# Mutations at the interface of a nanobody and an IMPACT family protein

The target was an IMPACT family protein from Peptoniphilus, or possibly one domain of it: MYNSILKNGKAEIEIKKSIFIGRAFFVKSEDEALEILKNIKELERSATHNCHAYIIGEDGLTQRYSDDGEPSGTAGIPMLEVLKKEEMKNVLVIVTRYF

The starting nanobody, numbered sequentially along the chain like the target, was: EVQLQASGGGLVQAGGSLRLSCAASGRTDSTDWMAWFRQAPGKEREFVTAIPRFGTTGSYTDSVKGRFTISRDNAKNTVYLEMNSLKPEDTAVYYCATSLKDKTVTLNKLSSWDYWGQGTQVTVSS

In silico complex, binder last:
Amino acid sequence: MYNSILKNGKAEIEIKKSIFIGRAFFVKSEDEALEILKNIKELERSATHNCHAYIIGEDGLTQRYSDDGEPSGTAGIPMLEVLKKEEMKNVLVIVTRYF
Amino acid sequence: EVQLQASGGGLVQAGGSLRLSCAASGRTDSTDWMAWFRQAPGKEREFVTAIPRFGTTGSYTDSVKGRFTISRDNAKNTVYLEMNSLKPEDTAVYYCATSLKDKTVTLNKLSSWDYWGQGTQVTVSS
Repeated sequence: MYNSILKNGKAEIEIKKSIFIGRAFFVKSEDEALEILKNIKELERSATHNCHAYIIGEDGLTQRYSDDGEPSGTAGIPMLEVLKKEEMKNVLVIVTRYF
Repeated sequence: EVQLQASGGGLVQAGGSLRLSCAASGRTDSTDWMAWFRQAPGKEREFVTAIPRFGTTGSYTDSVKGRFTISRDNAKNTVYLEMNSLKPEDTAVYYCATSLKDKTVTLNKLSSWDYWGQGTQVTVSS
């Protein structure tokens, strides 16, 4: 048994003049996750960073994260750790940052 | 490049504990994830656990969850595996591995891992 999402999600917050847009997607494969990431990076191509993490598979062992130019370990790892703590699988999260 | 030295294996009775260490040397700044794999006689090498350089928790194969804990000391370039409640089916050569930075890692795929240690034998008797 594992958790996942029923609908893709989007949220936006502003912190000290930076705007963060968080998105979550249900994904069944790495290829699907990478295609969505490509599309979001094109949509938000003016953003400073498009960080992401995903966990795919019932075993939860197909994992990836990226800080996308943020300092190492500061963006992708926290996102991946939330997915692990919530036991989420087949989920891609992307956080876009505008300065 | 990167050299990995695993140690701490031995013979232990079922229900016992062991702590393995894997020290990395060389160009360690180029690496990220560290992992433990194991290989029992006549079986394929299988994923046990992994942790990224700045992670606080590991990912584990189901058969060891709750019994094994991975941790790392980045100042010493060393990863540890604390093994508790050991079972005879945990008997294997345990290998440590690491991946290069800035790449996708599928944790249970051997090809995701760029450098491997020589392994340390763990034997659990009933």

All structures and binding changes described here were predicted by computation, not observed in experiments.

## CDR2 and CDR3

The first design changed phenylalanine 54 to tyrosine and glycine 55 to threonine in CDR2, and valine 105 to isoleucine in CDR3. According to the prediction, it bound worse than the starting nanobody, which remained the running best. Tyr54 kept the ring's contact with target Ser72 and Gly73 and also reached Ile77. Thr55 hydrogen-bonded to target Glu81, which glycine had only grazed, and Ile105 formed a backbone hydrogen bond with target Gln63. These gains did not explain the decline.

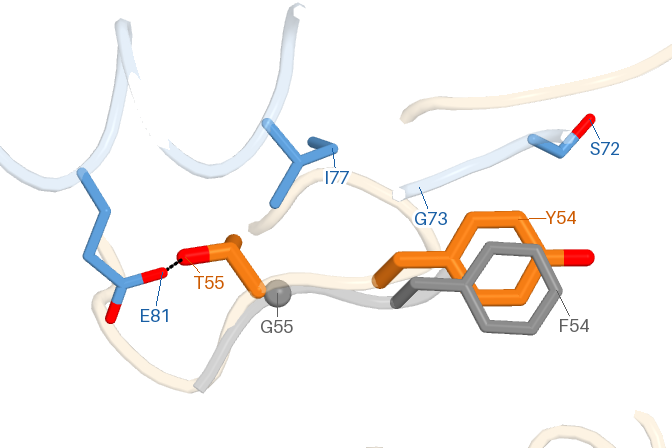
Phenylalanine 54 to tyrosine and glycine 55 to threonine beside target Ser72, Gly73, Ile77 and Glu81, with old side chains gray, new ones orange and target residues blue. These views use one predicted model apiece and draw its polar contacts as dashes; the text counts only contacts that most of the models share.

The second design mutated threonine 106 to arginine and leucine 107 to arginine in CDR3. Its predicted grip was far looser, and the pair was discarded. Thr106 had rested against target Thr62, while Leu107 had lain against Leu61 and Gln63 and bonded to the Leu61 backbone. With the arginines, the nanobody could not be placed reliably. Two long, charged side chains probably suited this partly nonpolar patch poorly.

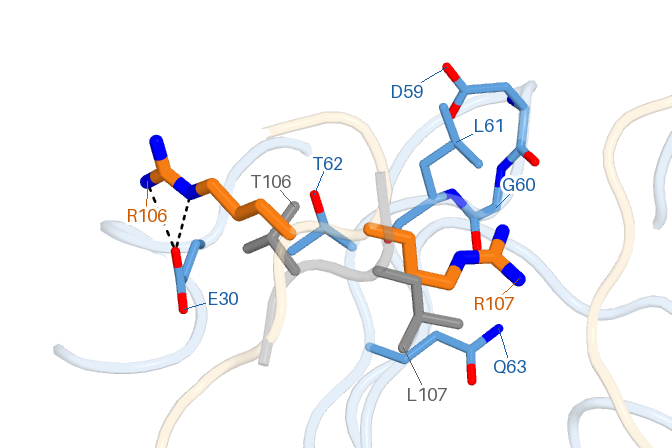
Threonine 106 to arginine and leucine 107 to arginine, with target Leu61, Thr62 and Gln63.

Threonine 57 to isoleucine in CDR2 came next, with asparagine 108 to serine in CDR3. The combination was predicted to enhance affinity and became the running best. Thr57 had hydrogen-bonded to target Lys84 through both backbone and side chain. Ile57 kept the backbone bond, added another to Glu81, and nestled against Glu81, Lys84 and Lys85 on a target helix. The hydrocarbon stems of these charged residues can offer a nonpolar surface, which may have suited isoleucine. The binder's Ser59 also gained a bond to Lys84, and Ser108 touched target Leu61 as asparagine had. Neither mutation was tested alone.

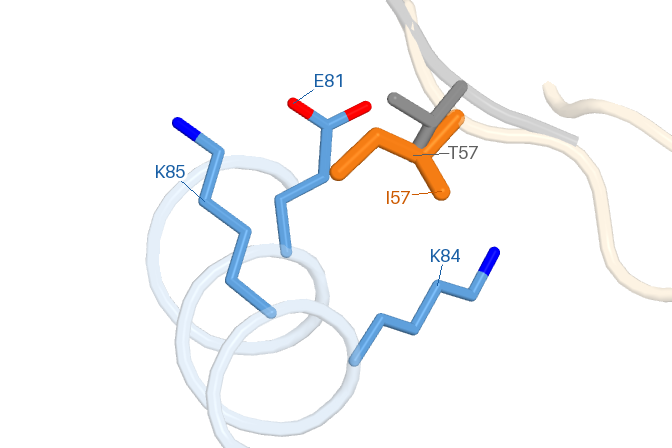
Threonine 57 to isoleucine, with target Glu81, Lys84 and Lys85.

The following design changed isoleucine 57 to phenylalanine, threonine 106 to serine and lysine 109 to leucine. In the model it bound much like the running best, and it was not retained. Phe57 covered the same helical residues but lacked the backbone bond to target Glu81. Ser106 hydrogen-bonded to target Thr62 where threonine had simply touched it, and position 109 had no stable contact before or after. Gains and losses may have offset each other.

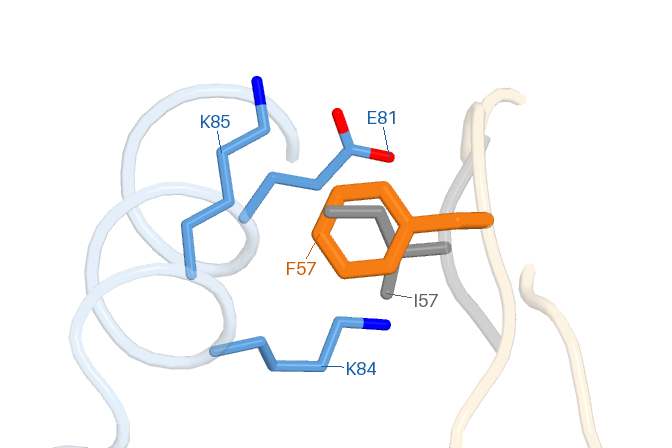
Isoleucine 57 to phenylalanine, with target Glu81, Lys84 and Lys85.

Threonine 56 to serine, isoleucine 57 to tryptophan and valine 105 to serine were then combined. The computed grip was looser than before, so the running best stood. Ser56 preserved threonine's hydrogen bonds to target Glu81, and Ser105 gained a backbone bond with target Gln63. Trp57, however, lost contact with Glu81 while staying against Lys84 and Lys85. Its large ring may have fitted the helix less well than isoleucine.

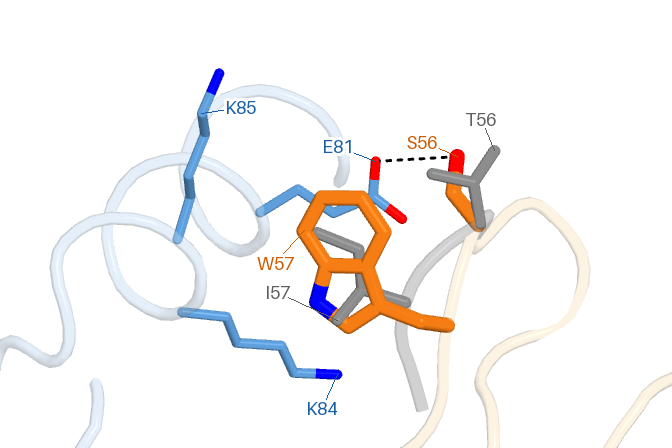
Threonine 56 to serine and isoleucine 57 to tryptophan, with target Glu81, Lys84 and Lys85.

## The central contacts and the loop margins

The next design mutated tryptophan 33 to phenylalanine in CDR1, and proline 52 to isoleucine and threonine 56 to histidine in CDR2. It was predicted to be roughly neutral for affinity and was set aside. Phe33 touched target Gln63 instead of Tyr65 and Leu80, while Ile52 took over those residues and kept proline's contact with Ile77. One hydrophobic side chain thus appeared to compensate for another. His56 held target Glu81 by the backbone alone, and the binder's Phe54 left Ser72 and Gly73, but its Thr104 gained bonds to target Glu30 and Tyr54.

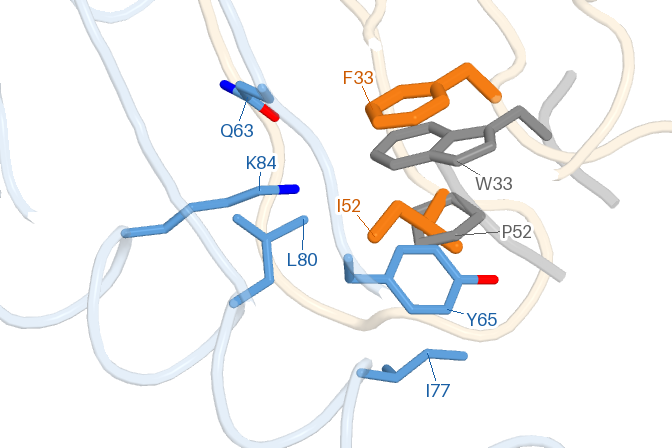
Tryptophan 33 to phenylalanine and proline 52 to isoleucine, with target Gln63, Tyr65, Ile77 and Leu80.

Arginine 53 to lysine in CDR2 was paired with lysine 103 to arginine in CDR3. According to the prediction, this design bound about as well as the running best, which was kept. Both mutations preserved a positive charge, and neither position engaged the target persistently with either side chain, so little change was unsurprising.

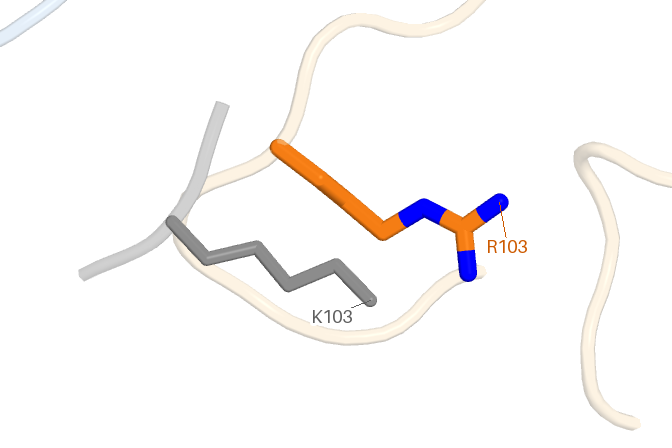
Lysine 103 to arginine, with no target residue near enough to be drawn.

Three CDR3 mutations followed: serine 99 to aspartate, lysine 103 to arginine and valine 105 to isoleucine. The modelled grip tightened, and all three entered the running best. Position 99 still had no stable contact, and Arg103 only brushed target Gln63 and Arg64. Ile105 turned valine's marginal contact into a backbone hydrogen bond with Gln63. The binder's Thr104 gave up its bond to Arg64 and engaged target Glu30. The loop may have settled more favorably, but the Gln63 bond was no guarantee, having also appeared in two designs predicted to bind worse.

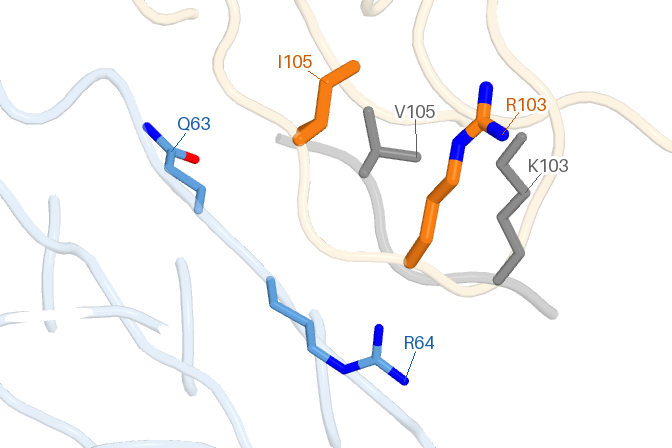
Lysine 103 to arginine and valine 105 to isoleucine, with target Gln63 and Arg64.

Glycine 55 to histidine, threonine 104 to tryptophan and isoleucine 105 to arginine were introduced together. They were predicted to reduce affinity sharply and were dropped. No dependable binding arrangement emerged, so the new contacts were unknown. Gly55 had skimmed target Ile77 and Glu81, Thr104 had hydrogen-bonded to Glu30 and Tyr54 while touching Arg64, and Ile105 had held the Gln63 backbone. All three replacements added bulk, making crowding a plausible cause.

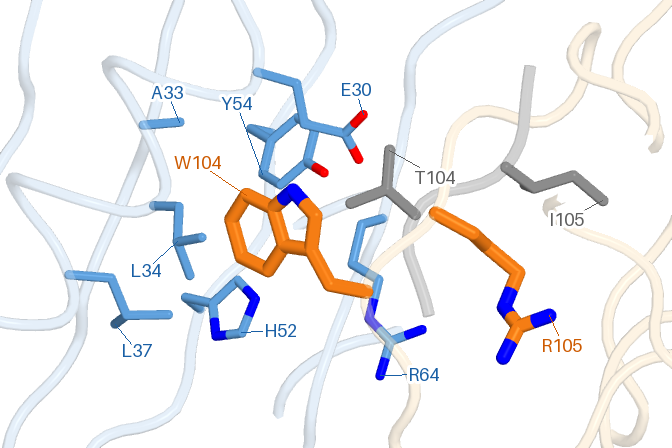
Threonine 104 to tryptophan and isoleucine 105 to arginine, with target Glu30, Leu34, Tyr54 and Arg64.

## CDR2 beside target Glu81 and Lys84

The next design changed glycine 55 to arginine and serine 59 to glutamine. The model had it binding far worse than the running best, and it went no further. Ser59 had hydrogen-bonded to target Gln63 and Lys84, but the mutant's position on the target was too uncertain to show what glutamine did. Since every replacement of Gly55 so far had accompanied a predicted loss, the loop may have needed glycine's small size or backbone freedom.

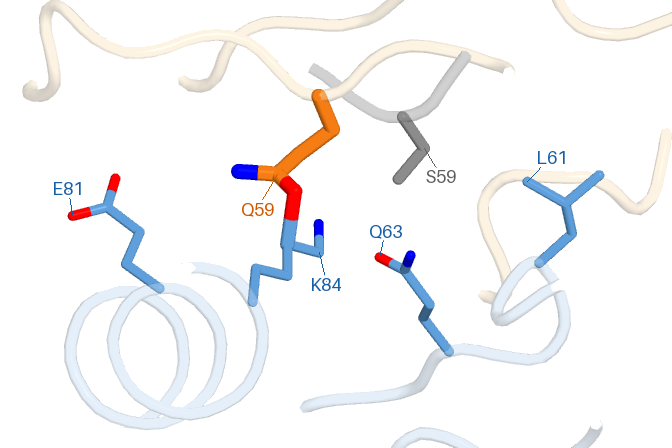
Serine 59 to glutamine, with target Leu61, Gln63, Glu81 and Lys84.

Arginine 53 to lysine was then combined with serine 59 to glutamate. The predicted grip was tighter than before, and this design became the running best. Glu59 kept the hydrogen bond to target Gln63 and replaced serine's bond to Lys84 with a salt bridge, although the binder's Trp33 lost contact with target Leu80. Lys53 still had no lasting contact and had earlier belonged to a neutral pair, so the complementary charge at position 59 was the likelier explanation.

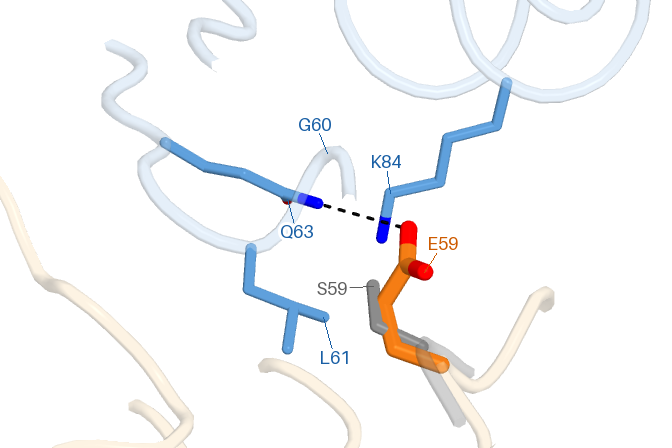
Serine 59 to glutamate, with target Leu61, Gln63 and Lys84.

The subsequent design mutated threonine 56 to lysine and returned glutamate 59 to serine. It was predicted to lower affinity and was not adopted. Lys56 kept the backbone bond to target Glu81 but lost threonine's side-chain bond, and formed no salt bridge despite its opposite charge. Ser59 held target Gln63 without bridging to Lys84. Either loss could have contributed.

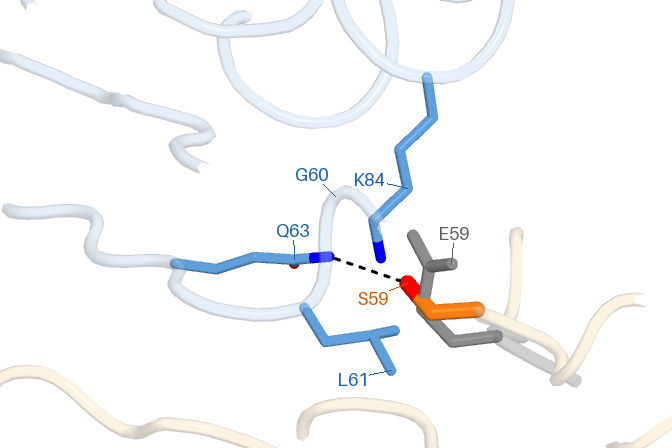
Glutamate 59 to serine, with target Leu61, Gln63 and Lys84.

## Target Tyr65 and the CDR2 surface

Aspartate 32 to tyrosine in CDR1 was tested with leucine 110 to threonine in CDR3. According to the prediction, binding was weaker than for the running best, which stayed in place. Asp32 had lain against target Tyr65 and hydrogen-bonded to it, whereas Tyr32 bonded only through its backbone. Position 110 had no stable contact with either residue. The binder's Trp33 and Pro52 gained contact with Tyr65, but this may not have made up for losing aspartate's side-chain bond.

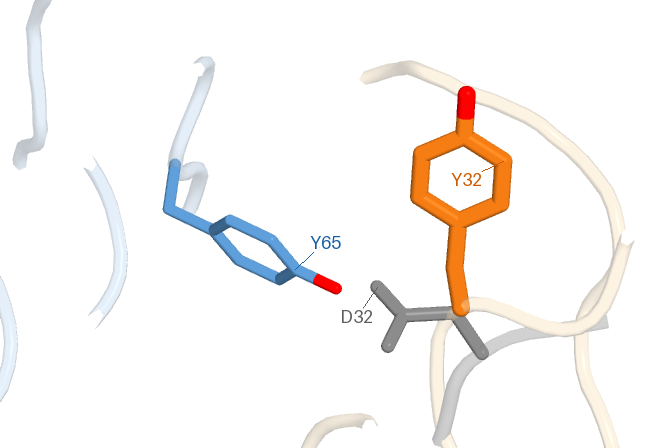
Aspartate 32 to tyrosine, with target Tyr65.

Threonine 56 to lysine and glutamate 59 to serine then recurred, joined by tryptophan 113 to tyrosine in CDR3. The computed grip was looser, and the mutations were discarded. The side-chain bond to target Glu81 and the salt bridge to Lys84 disappeared as before. Neither aromatic residue at position 113 engaged the target steadily, so the CDR2 pair probably accounted for the result.

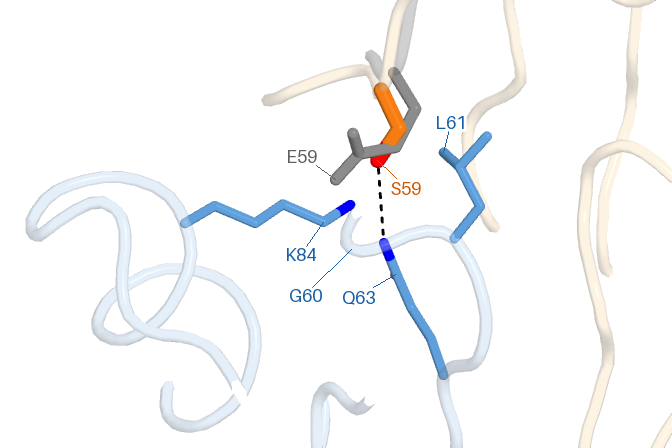
Glutamate 59 to serine, with target Gly60, Leu61, Gln63 and Lys84.

The next design changed phenylalanine 54 to methionine and glycine 55 to aspartate. Its predicted affinity fell steeply, and it was not carried forward. Met54 kept contact with target Gly73 but exchanged Ser72 for Ile77. Asp55 only grazed target Glu81, and the binder's Thr56 and Ile57 both lost their backbone bonds to that glutamate. Replacing glycine may have distorted the loop, with repulsion between the carboxylates as a possible further cost.

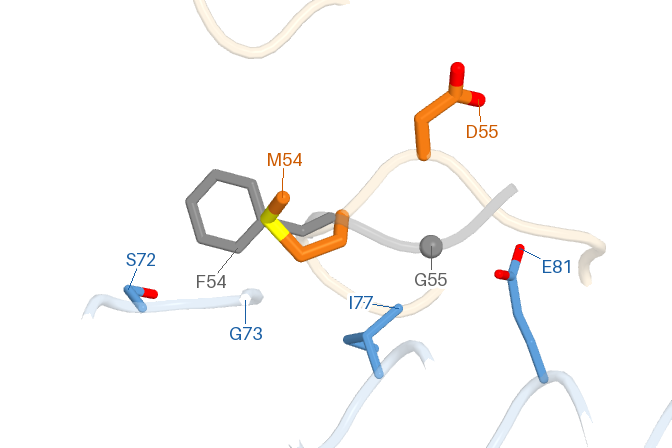
Phenylalanine 54 to methionine and glycine 55 to aspartate, with target Ser72, Gly73, Ile77 and Glu81.

## CDR3 along the target strand and its CDR2 neighbors

Glutamate 59 to alanine was paired with threonine 104 to arginine. In the model this design bound far worse than the running best, and it was dropped. Ala59 could supply neither the hydrogen bond to target Gln63 nor the salt bridge to Lys84. Arg104 abandoned target Glu30, Tyr54 and Arg64 to lie against Leu34, suggesting that it was too long for threonine's site. The binder's Ile105 also lost its backbone bond with Gln63, and its Lys65 came near the like-charged target Lys89.

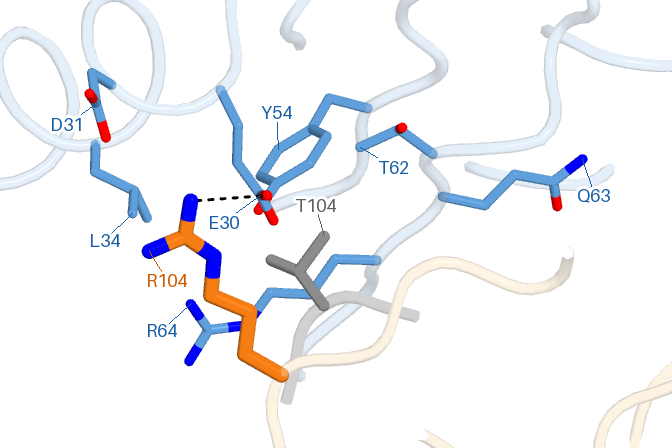
Threonine 104 to arginine, with target Glu30, Leu34, Tyr54 and Arg64.

Another design mutated threonine 106 to serine, leucine 107 to phenylalanine and serine 108 to asparagine. The predicted grip loosened, leaving the running best unchanged. Ser106 kept the hydrogen bond that threonine by now made to target Thr62. Phe107 preserved leucine's backbone bond and side-chain contact with target Leu61 and also reached Gln63, while Asn108 lay more fully against Leu61 than serine had. The contacts offered no clear reason for the decline.

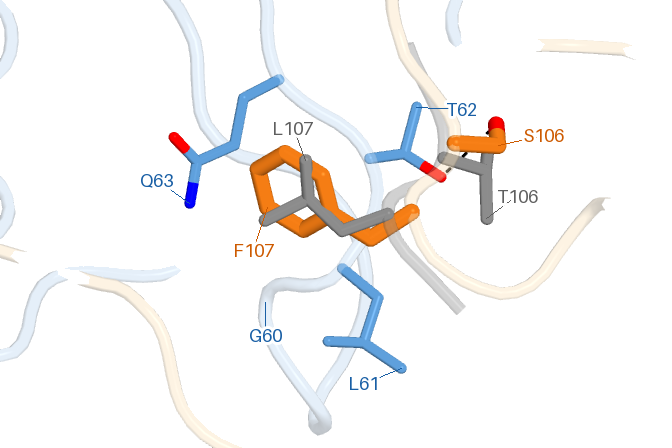
Threonine 106 to serine and leucine 107 to phenylalanine, with target Leu61, Thr62 and Gln63.

Isoleucine 57 to methionine was combined with threonine 106 to glycine. The pair was predicted to reduce affinity greatly and was not retained. Met57 covered target Glu81, Lys84 and Lys85 much as isoleucine had, with backbone bonds to the first two. Gly106 lost the hydrogen bond to target Thr62, and the links from binder Glu59 to Lys84 and from binder Thr104 to Glu30 also disappeared. Glycine may have loosened CDR3, although methionine's share could not be separated.

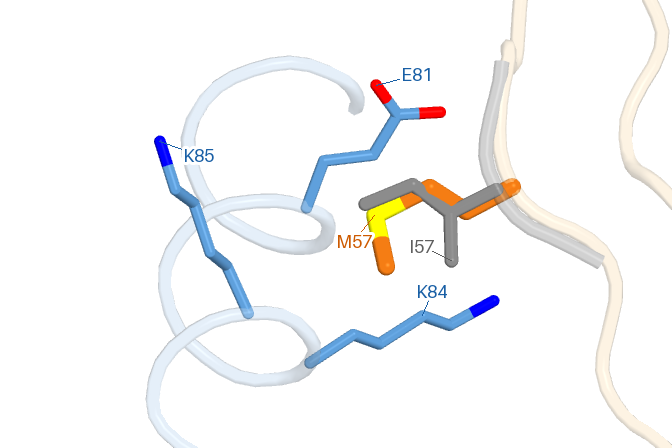
Isoleucine 57 to methionine, with target Glu81, Lys84 and Lys85.

## The interface as a whole

The best design overall was the one that introduced arginine 53 to lysine and serine 59 to glutamate, and it also carried Ile57, Asp99, Arg103, Ile105 and Ser108. It was predicted to bind far better than the starting nanobody, with moderate confidence in the modelled interface.

Its sequence was: EVQLQASGGGLVQAGGSLRLSCAASGRTDSTDWMAWFRQAPGKEREFVTAIPKFGTIGEYTDSVKGRFTISRDNAKNTVYLEMNSLKPEDTAVYYCATDLKDRTITLSKLSSWDYWGQGTQVTVSS

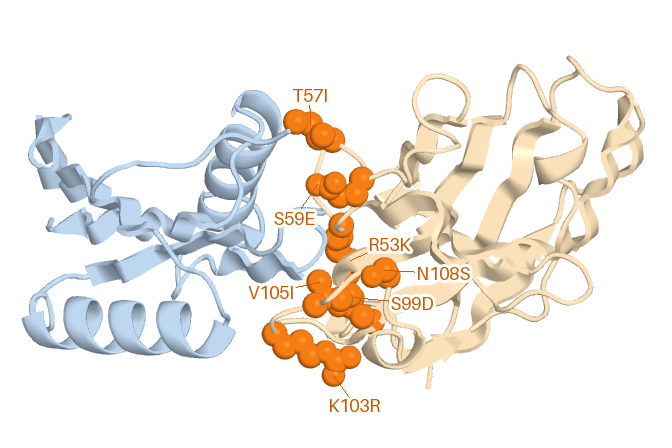
The whole final complex, with the target pale blue, the binder pale orange and side chains that differ from the start as orange spheres.

Along the target helix bearing Glu81, Lys84 and Lys85, the predictions favored a small hydroxyl-bearing residue at binder position 56, a branched hydrophobic one at 57 and glutamate at 59. Along the target segment from Leu61 to Arg64, they favored threonine at 104, backbone hydrogen bonds from Ile105 and Leu107, and a hydroxyl at 106. The binder's Asp32 held target Tyr65, while Trp33, Phe47, Pro52 and Phe54 supplied surrounding contacts with Gln63, Leu61, Ile77 and the Ser72–Gly73 loop, respectively.

Because mutations were always tested in groups, these preferences remained inferences. The predictions argued against replacing Gly55, putting bulky residues at 104, removing the charge at 59, or placing arginine at 105 to 107 or glycine at 106. They favored compact side chains that preserved the backbone hydrogen bonds, together with a negative charge placed to meet target Lys84.